# Editing a nanobody against S-adenosylmethionine decarboxylase proenzyme

The target is S-adenosylmethionine decarboxylase proenzyme from Pseudomonadota.

Target sequence: MPRDATQNDLAPPVASSATSQVNPHGIPGATPCSTPYATPGRHILADFRGVDAGLLADVAALERELVTAAQAAGAQVLSAHFHHFGAGAGVTGVVMLSESHISVHSWPEHQFAALDIFMCGAARPEQALERLRAALAPLTVRVTIVDRG

Starting nanobody, numbered sequentially along the chain: QVQLQESGGGLVQAGGSLRLSCAASGHTFNIYIMGWFRQAPGKEREFVGAIRLVYGYTSYADSVKDRFTISRDNAKNTVYLEMNNLKPEDTAVYYCAARDITTNGGFTESGYAYWGQGTQVTVSS

Structure prediction before any mutation:
Amino acid sequence: MPRDATQNDLAPPVASSATSQVNPHGIPGATPCSTPYATPGRHILADFRGVDAGLLADVAALERELVTAAQAAGAQVLSAHFHHFGAGAGVTGVVMLSESHISVHSWPEHQFAALDIFMCGAARPEQALERLRAALAPLTVRVTIVDRG
Amino acid sequence: QVQLQESGGGLVQAGGSLRLSCAASGHTFNIYIMGWFRQAPGKEREFVGAIRLVYGYTSYADSVKDRFTISRDNAKNTVYLEMNNLKPEDTAVYYCAARDITTNGGFTESGYAYWGQGTQVTVSS
């Protein structure tokens, strides 16, 4: 079963009154992915090619779009952590969710972004993918879907 | 259904300028990239340039880079091709094209799902 996550940065506040607290085992509420089903979660791996290099070097835009995509999928954002590798260079980042995570690693010099959308429970990772395709406007997308569990 | 209608074509002297418009109508909410192609007599249709509608980033063929500019007015669902310093070899039928979220294909015409009927641009020497 998926695990809960924590928040510590620029993302909008999530419904954690003290956040997920100091340890993952002191969880104050229900675990979002505890419901039995055919698989614990769905993992979409998406390769976006032909994305504008300027966008792929824009850490603020990528964070905003990943957070928005998670929310469009019905996921709850706990925290977001992004690192920019320098002027004109790529970005690596993760958005932690009650329903697992979304991550990105971008290579502006190759107009390429590798995306990882893992969600469980009632969240719909395909809607996050659709939102990100619209926002990043890649010329091609290769998708691999893996059921986890 | 998306319909695309080009306008603004015509005859212009070499070194002159011309501005084409492409208005999109119908179910445009799934259109994220719009572009321009052109076809000269006896040649295959070739990519001219494209604009990504959400962030406004543009791409251009090398032959028109620095002379052509693509812009957009999202409120009007319209993109523009501003052509400067026109040359006789720019003579062609110019087509507007659009991609929806499901289309793959790079900058080739196979990557575009919707097409206008074209507008003639003739550059006299």

All structures and outcomes here are a model's predictions, untested by experiment.

## Y57R

Q: What does Y57R do in the binder's CDR2?

A: The modelled interaction gets weaker. Tyr57 rests against target Asp52, Gly54 and Leu55, whereas the mutant cannot be placed reliably. Losing the ring's packing may be the cost.

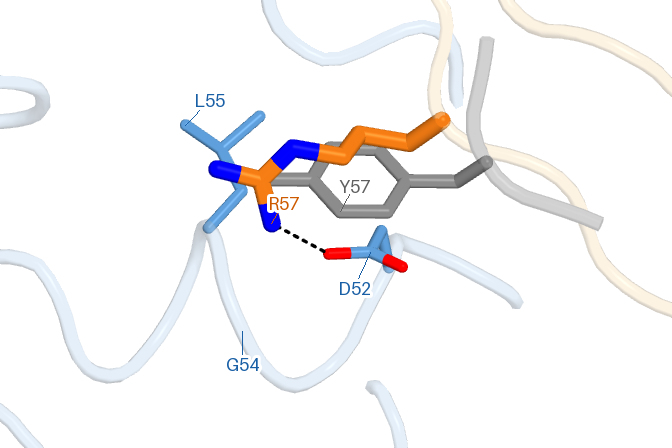
Y57R near target Asp52, Gly54 and Leu55, with the old side chain gray, the new one orange and the target blue. Here and below, any dashes link polar atoms that lie close in one sampled model; the discussion ignores those that don't recur across predictions.

## N104R

Q: How does N104R, in CDR3, fare?

A: It is predicted to be very harmful. Asn104 touches target Thr140 and hydrogen-bonds to the backbone of Val141. No dependable pose emerges with arginine, which may be too long to fit beside this strand.

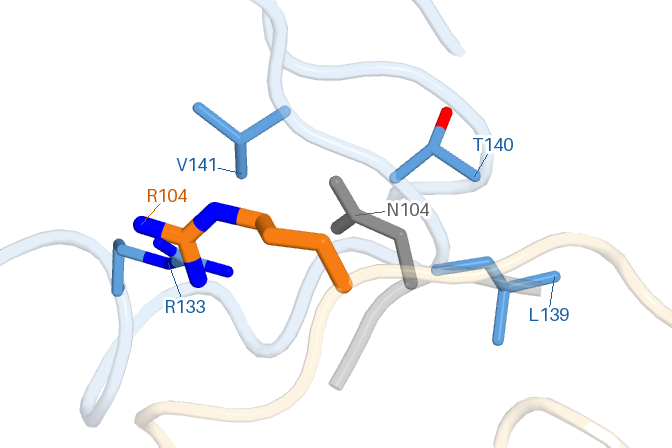
N104R overlaid on the parent's pose, near target Thr140 and Val141.

## Y57P+T102D+N104G

Q: What if Y57P joins the CDR3 edits T102D+N104G?

A: Binding becomes far less likely, by the model. The side chains of Tyr57 and Asn104 are lost, along with Thr102, which grazes target Arg133. The mutant's placement is uncertain, and no single edit can be blamed.

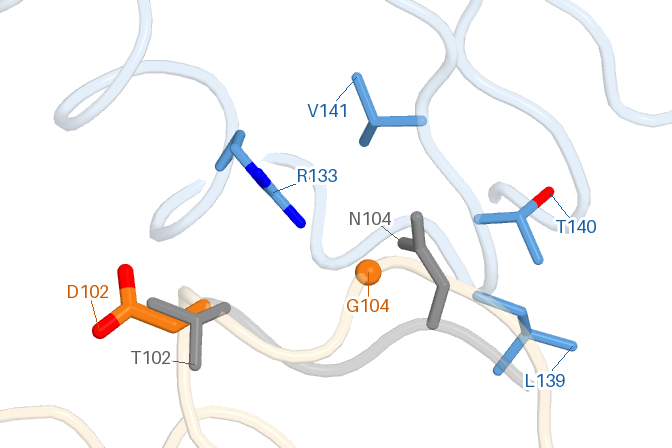
T102D+N104G overlaid on the parent's pose, near target Arg133, Thr140 and Val141.

## Y32M

Q: What follows from Y32M in CDR1?

A: The modelled interaction gets stronger, and this mutant becomes the parent sequence. Tyr32 contacts target Ala134, while Met32 also reaches Ala137. A flexible, nonpolar chain may fit these small alanines better. Elsewhere, binder Ile101 gains contact with target Ala134, and binder Tyr57 and Gly105 gain hydrogen bonds to the target backbone at Leu55 and Leu139, respectively.

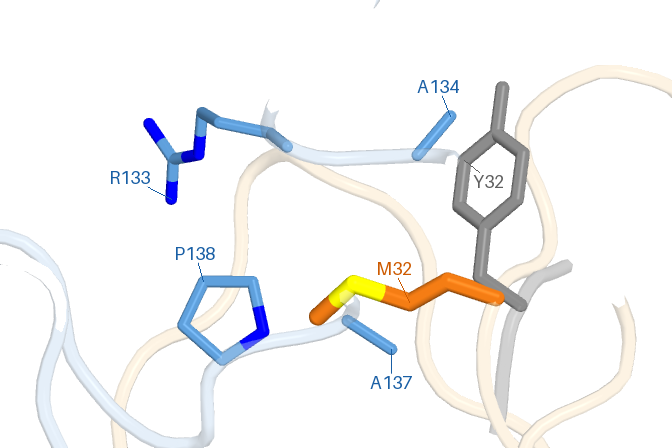
Y32M beside target Ala134 and Ala137.

## Y57R with Met32 present

Q: How does Y57R behave in this parent sequence?

A: The model finds it very harmful. Tyr57 now hydrogen-bonds to the backbone of target Leu55 as well as packing there. Losing both may explain why the mutant has no settled pose.

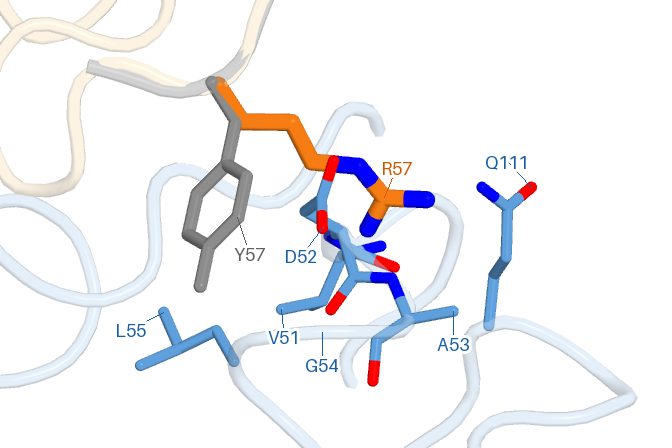
Y57R overlaid on the parent's pose, near target Asp52, Gly54 and Leu55.

## I33T

Q: What is the effect of I33T in CDR1?

A: The predicted interaction weakens sharply. Ile33 lies against target Ala137, and the mutant cannot be positioned with confidence. Smaller and more polar, threonine probably covers the alanine's methyl group poorly.

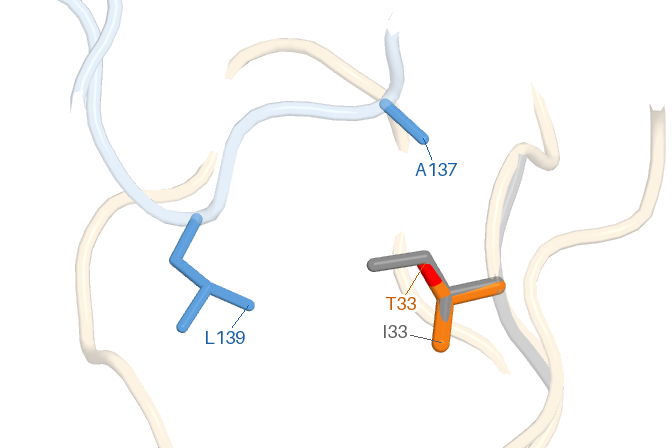
I33T overlaid on the parent's pose, near target Ala137 and Leu139.

## M32V

Q: What happens when M32V shortens this CDR1 side chain?

A: The edit is predicted to be harmless but brings no gain, so Met32 stays. Val32 keeps target Ala134 and loses Ala137, while binder Val54 loses target Ala135. Those lost contacts appear dispensable.

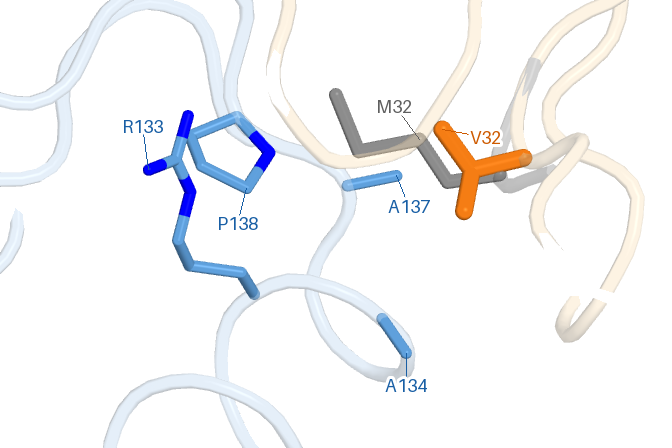
M32V beside target Ala134 and Ala137.

## N30G

Q: How does the binder respond to N30G in CDR1?

A: By the model, it is much less likely to bind. Asn30 only brushes target Glu130, and the mutant has no reliable pose, so contacts do not explain the drop. Glycine might loosen the loop.

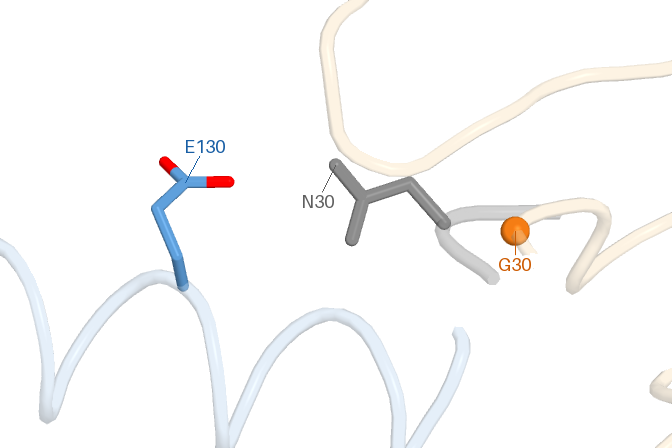
N30G near target Glu130.

## Y55I

Q: What does Y55I change in CDR2?

A: It greatly weakens the modelled interaction. Tyr55 nestles against target Leu55, Ala61 and Glu65 and hydrogen-bonds to Glu65. The mutant's contacts are uncertain, but isoleucine lacks the ring and hydroxyl that seem to suit this partly polar, helical patch.

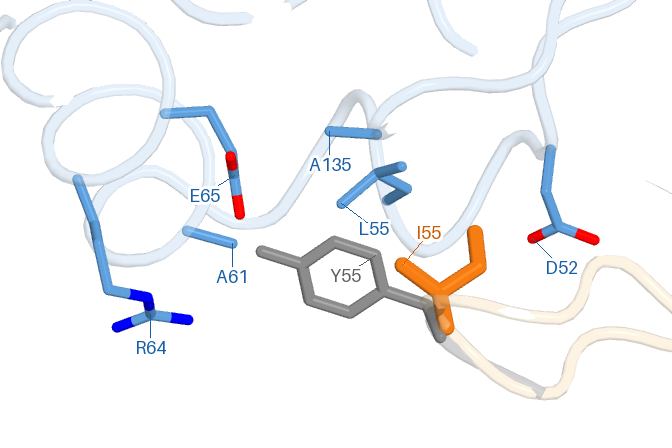
Y55I overlaid on the parent's pose, near target Leu55, Ala61 and Glu65.

## R52L

Q: What comes of R52L, also in CDR2?

A: Predicted binding suffers badly. Arg52 hydrogen-bonds to the backbone of target Gly50 and Ala137 and leans on Ala137. Leucine's side chain cannot donate such bonds, which may be why no convincing pose appears.

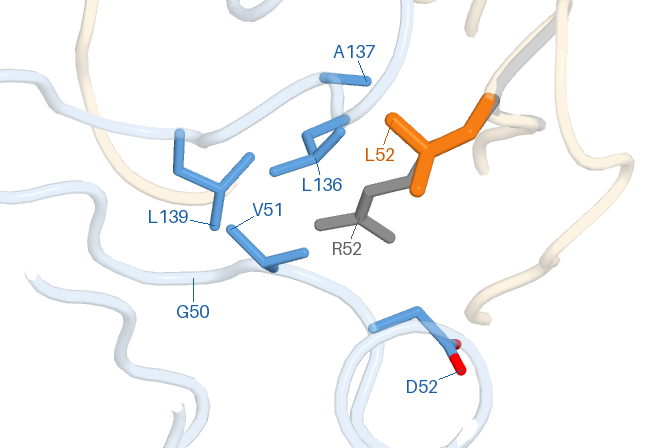
R52L overlaid on the parent's pose, near target Gly50 and Ala137.

## I101L

Q: How does I101L, an isomer swap in CDR3, turn out?

A: The modelled interaction gets much weaker. Ile101 lies along the target helix at Glu130, Arg133 and Ala134, its backbone hydrogen-bonded to Arg133. Leucine yields no trustworthy placement, suggesting that branching close to the backbone matters here.

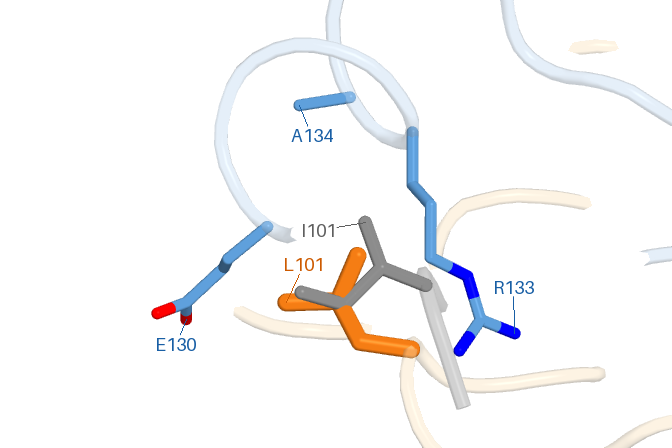
I101L beside target Glu130, Arg133 and Ala134.

## Y57R+I101V+E109V

Q: What results from combining Y57R with I101V+E109V in CDR3?

A: Predicted binding is about unchanged, so the parent sequence stays. Arg57 forms a salt bridge with target Asp52 but gives up tyrosine's contacts with Gly54 and Leu55. Val101, branched like isoleucine, preserves the helix contacts. Binder position 109 makes no lasting target contact before or after. Since Y57R alone is predicted to be harmful, one or both companions apparently offset it.

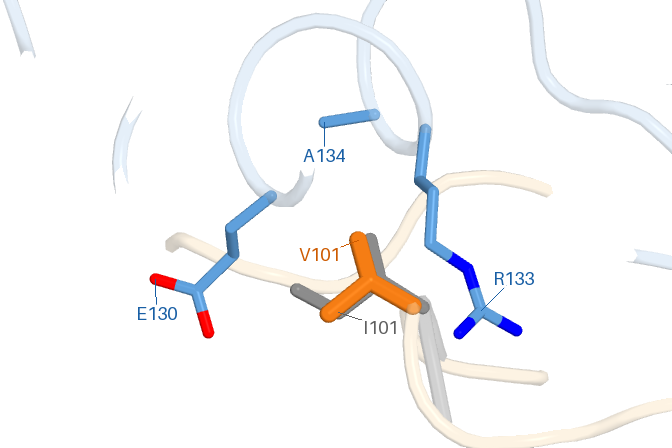
I101V beside target Glu130, Arg133 and Ala134.

## R52Y

Q: What if R52Y puts an aromatic ring at this CDR2 position?

A: The mutant is far less likely to bind, by the model, and its pose is unresolved. Tyrosine's single hydroxyl probably cannot bridge the backbone of target Gly50 and Ala137 as arginine does.

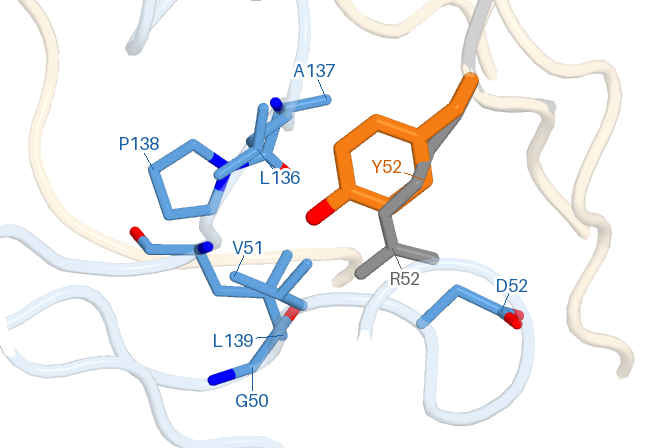
R52Y overlaid on the parent's pose, near target Gly50 and Ala137.

## F29S+Y57R+Y112F

Q: How does Y57R fare alongside F29S in CDR1 and Y112F in CDR3?

A: The modelled interaction gets much stronger, making this the parent sequence. Arg57 still touches target Asp52 and Gly54, trading tyrosine's Leu55 contacts for a salt bridge with Asp52. Binder Met32 loses target Ala137, and binder Val54 loses target Ala135.

Binder positions 29 and 112 have no steady hold on the target before or after, though they might influence loop shape. Y57R alone is predicted to be very harmful in the same background, so the credit belongs to the combination, and contacts do not fully explain it.

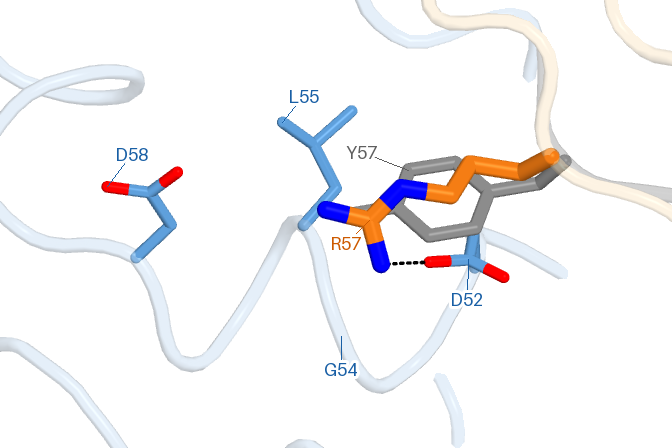
Y57R beside target Asp52, Gly54 and Leu55.

## R57K

Q: What does R57K, which keeps the positive charge in CDR2, do?

A: It is predicted to be harmless, without displacing the parent sequence. Lys57 touches target Asp52 but loses the salt bridge and the Gly54 contact, while binder Val54 regains target Ala135. The salt bridge therefore seems nonessential.

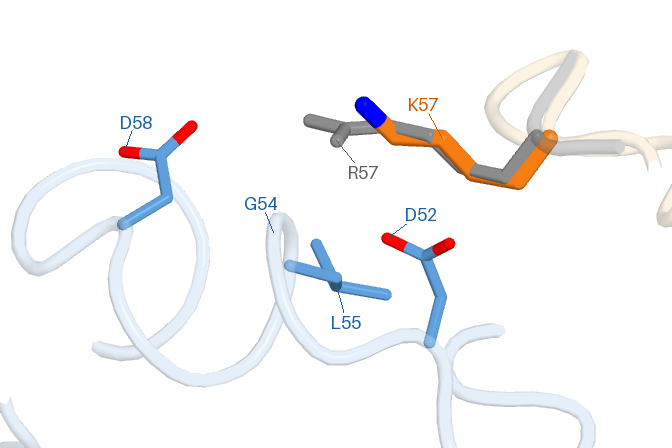
R57K beside target Asp52 and Gly54.

## R52L with Arg57 present

Q: How does R52L behave with arginine nearby in CDR2?

A: The modelled interaction again gets far weaker, with no credible pose. Arg57 apparently cannot make up for losing Arg52's bonds to the backbone of target Gly50 and Ala137.

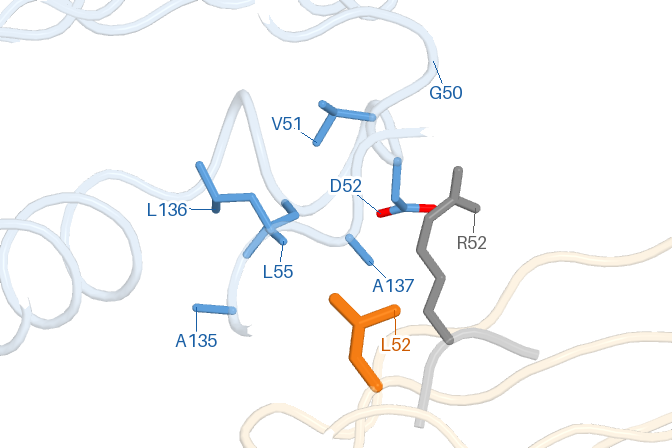
R52L overlaid on the parent's pose, near target Gly50, Asp52 and Ala137.

## F29S+Y32M+Y57R+Y112F

The best design carries these four edits. By the model, it is far more likely to bind than the starting nanobody, though its interface is predicted with only moderate confidence.

Final sequence: QVQLQESGGGLVQAGGSLRLSCAASGHTSNIMIMGWFRQAPGKEREFVGAIRLVYGRTSYADSVKDRFTISRDNAKNTVYLEMNNLKPEDTAVYYCAARDITTNGGFTESGFAYWGQGTQVTVSS

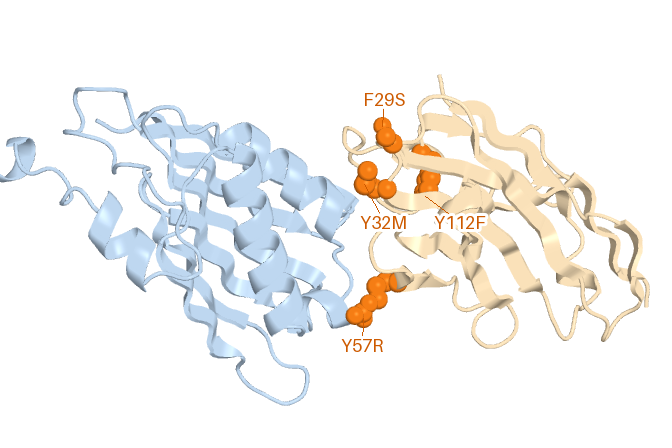
The whole final complex, with the target pale blue, the binder pale orange and the edited side chains as orange spheres.

The predictions favor a binder that hydrogen-bonds to this target's exposed backbone: Arg52 to target Gly50 and Ala137, and Asn104 to target Val141. Binder Arg99, Gly105 and Phe107 engage target Leu139, although no mutant probes them.

They also favor Tyr55 against target Leu55, Ala61, Arg64 and Glu65, and nonpolar side chains over target Ala134 and Ala137: methionine or valine at binder position 32, isoleucine at 33, and isoleucine or perhaps valine at 101. Arginine or lysine at 57 suits target Asp52 when accompanied by F29S+Y112F.

The edits to avoid, by the model, are Y57R on its own, leucine or tyrosine at 52, isoleucine at 55, threonine at 33, leucine at 101, arginine at 104 and glycine at 30.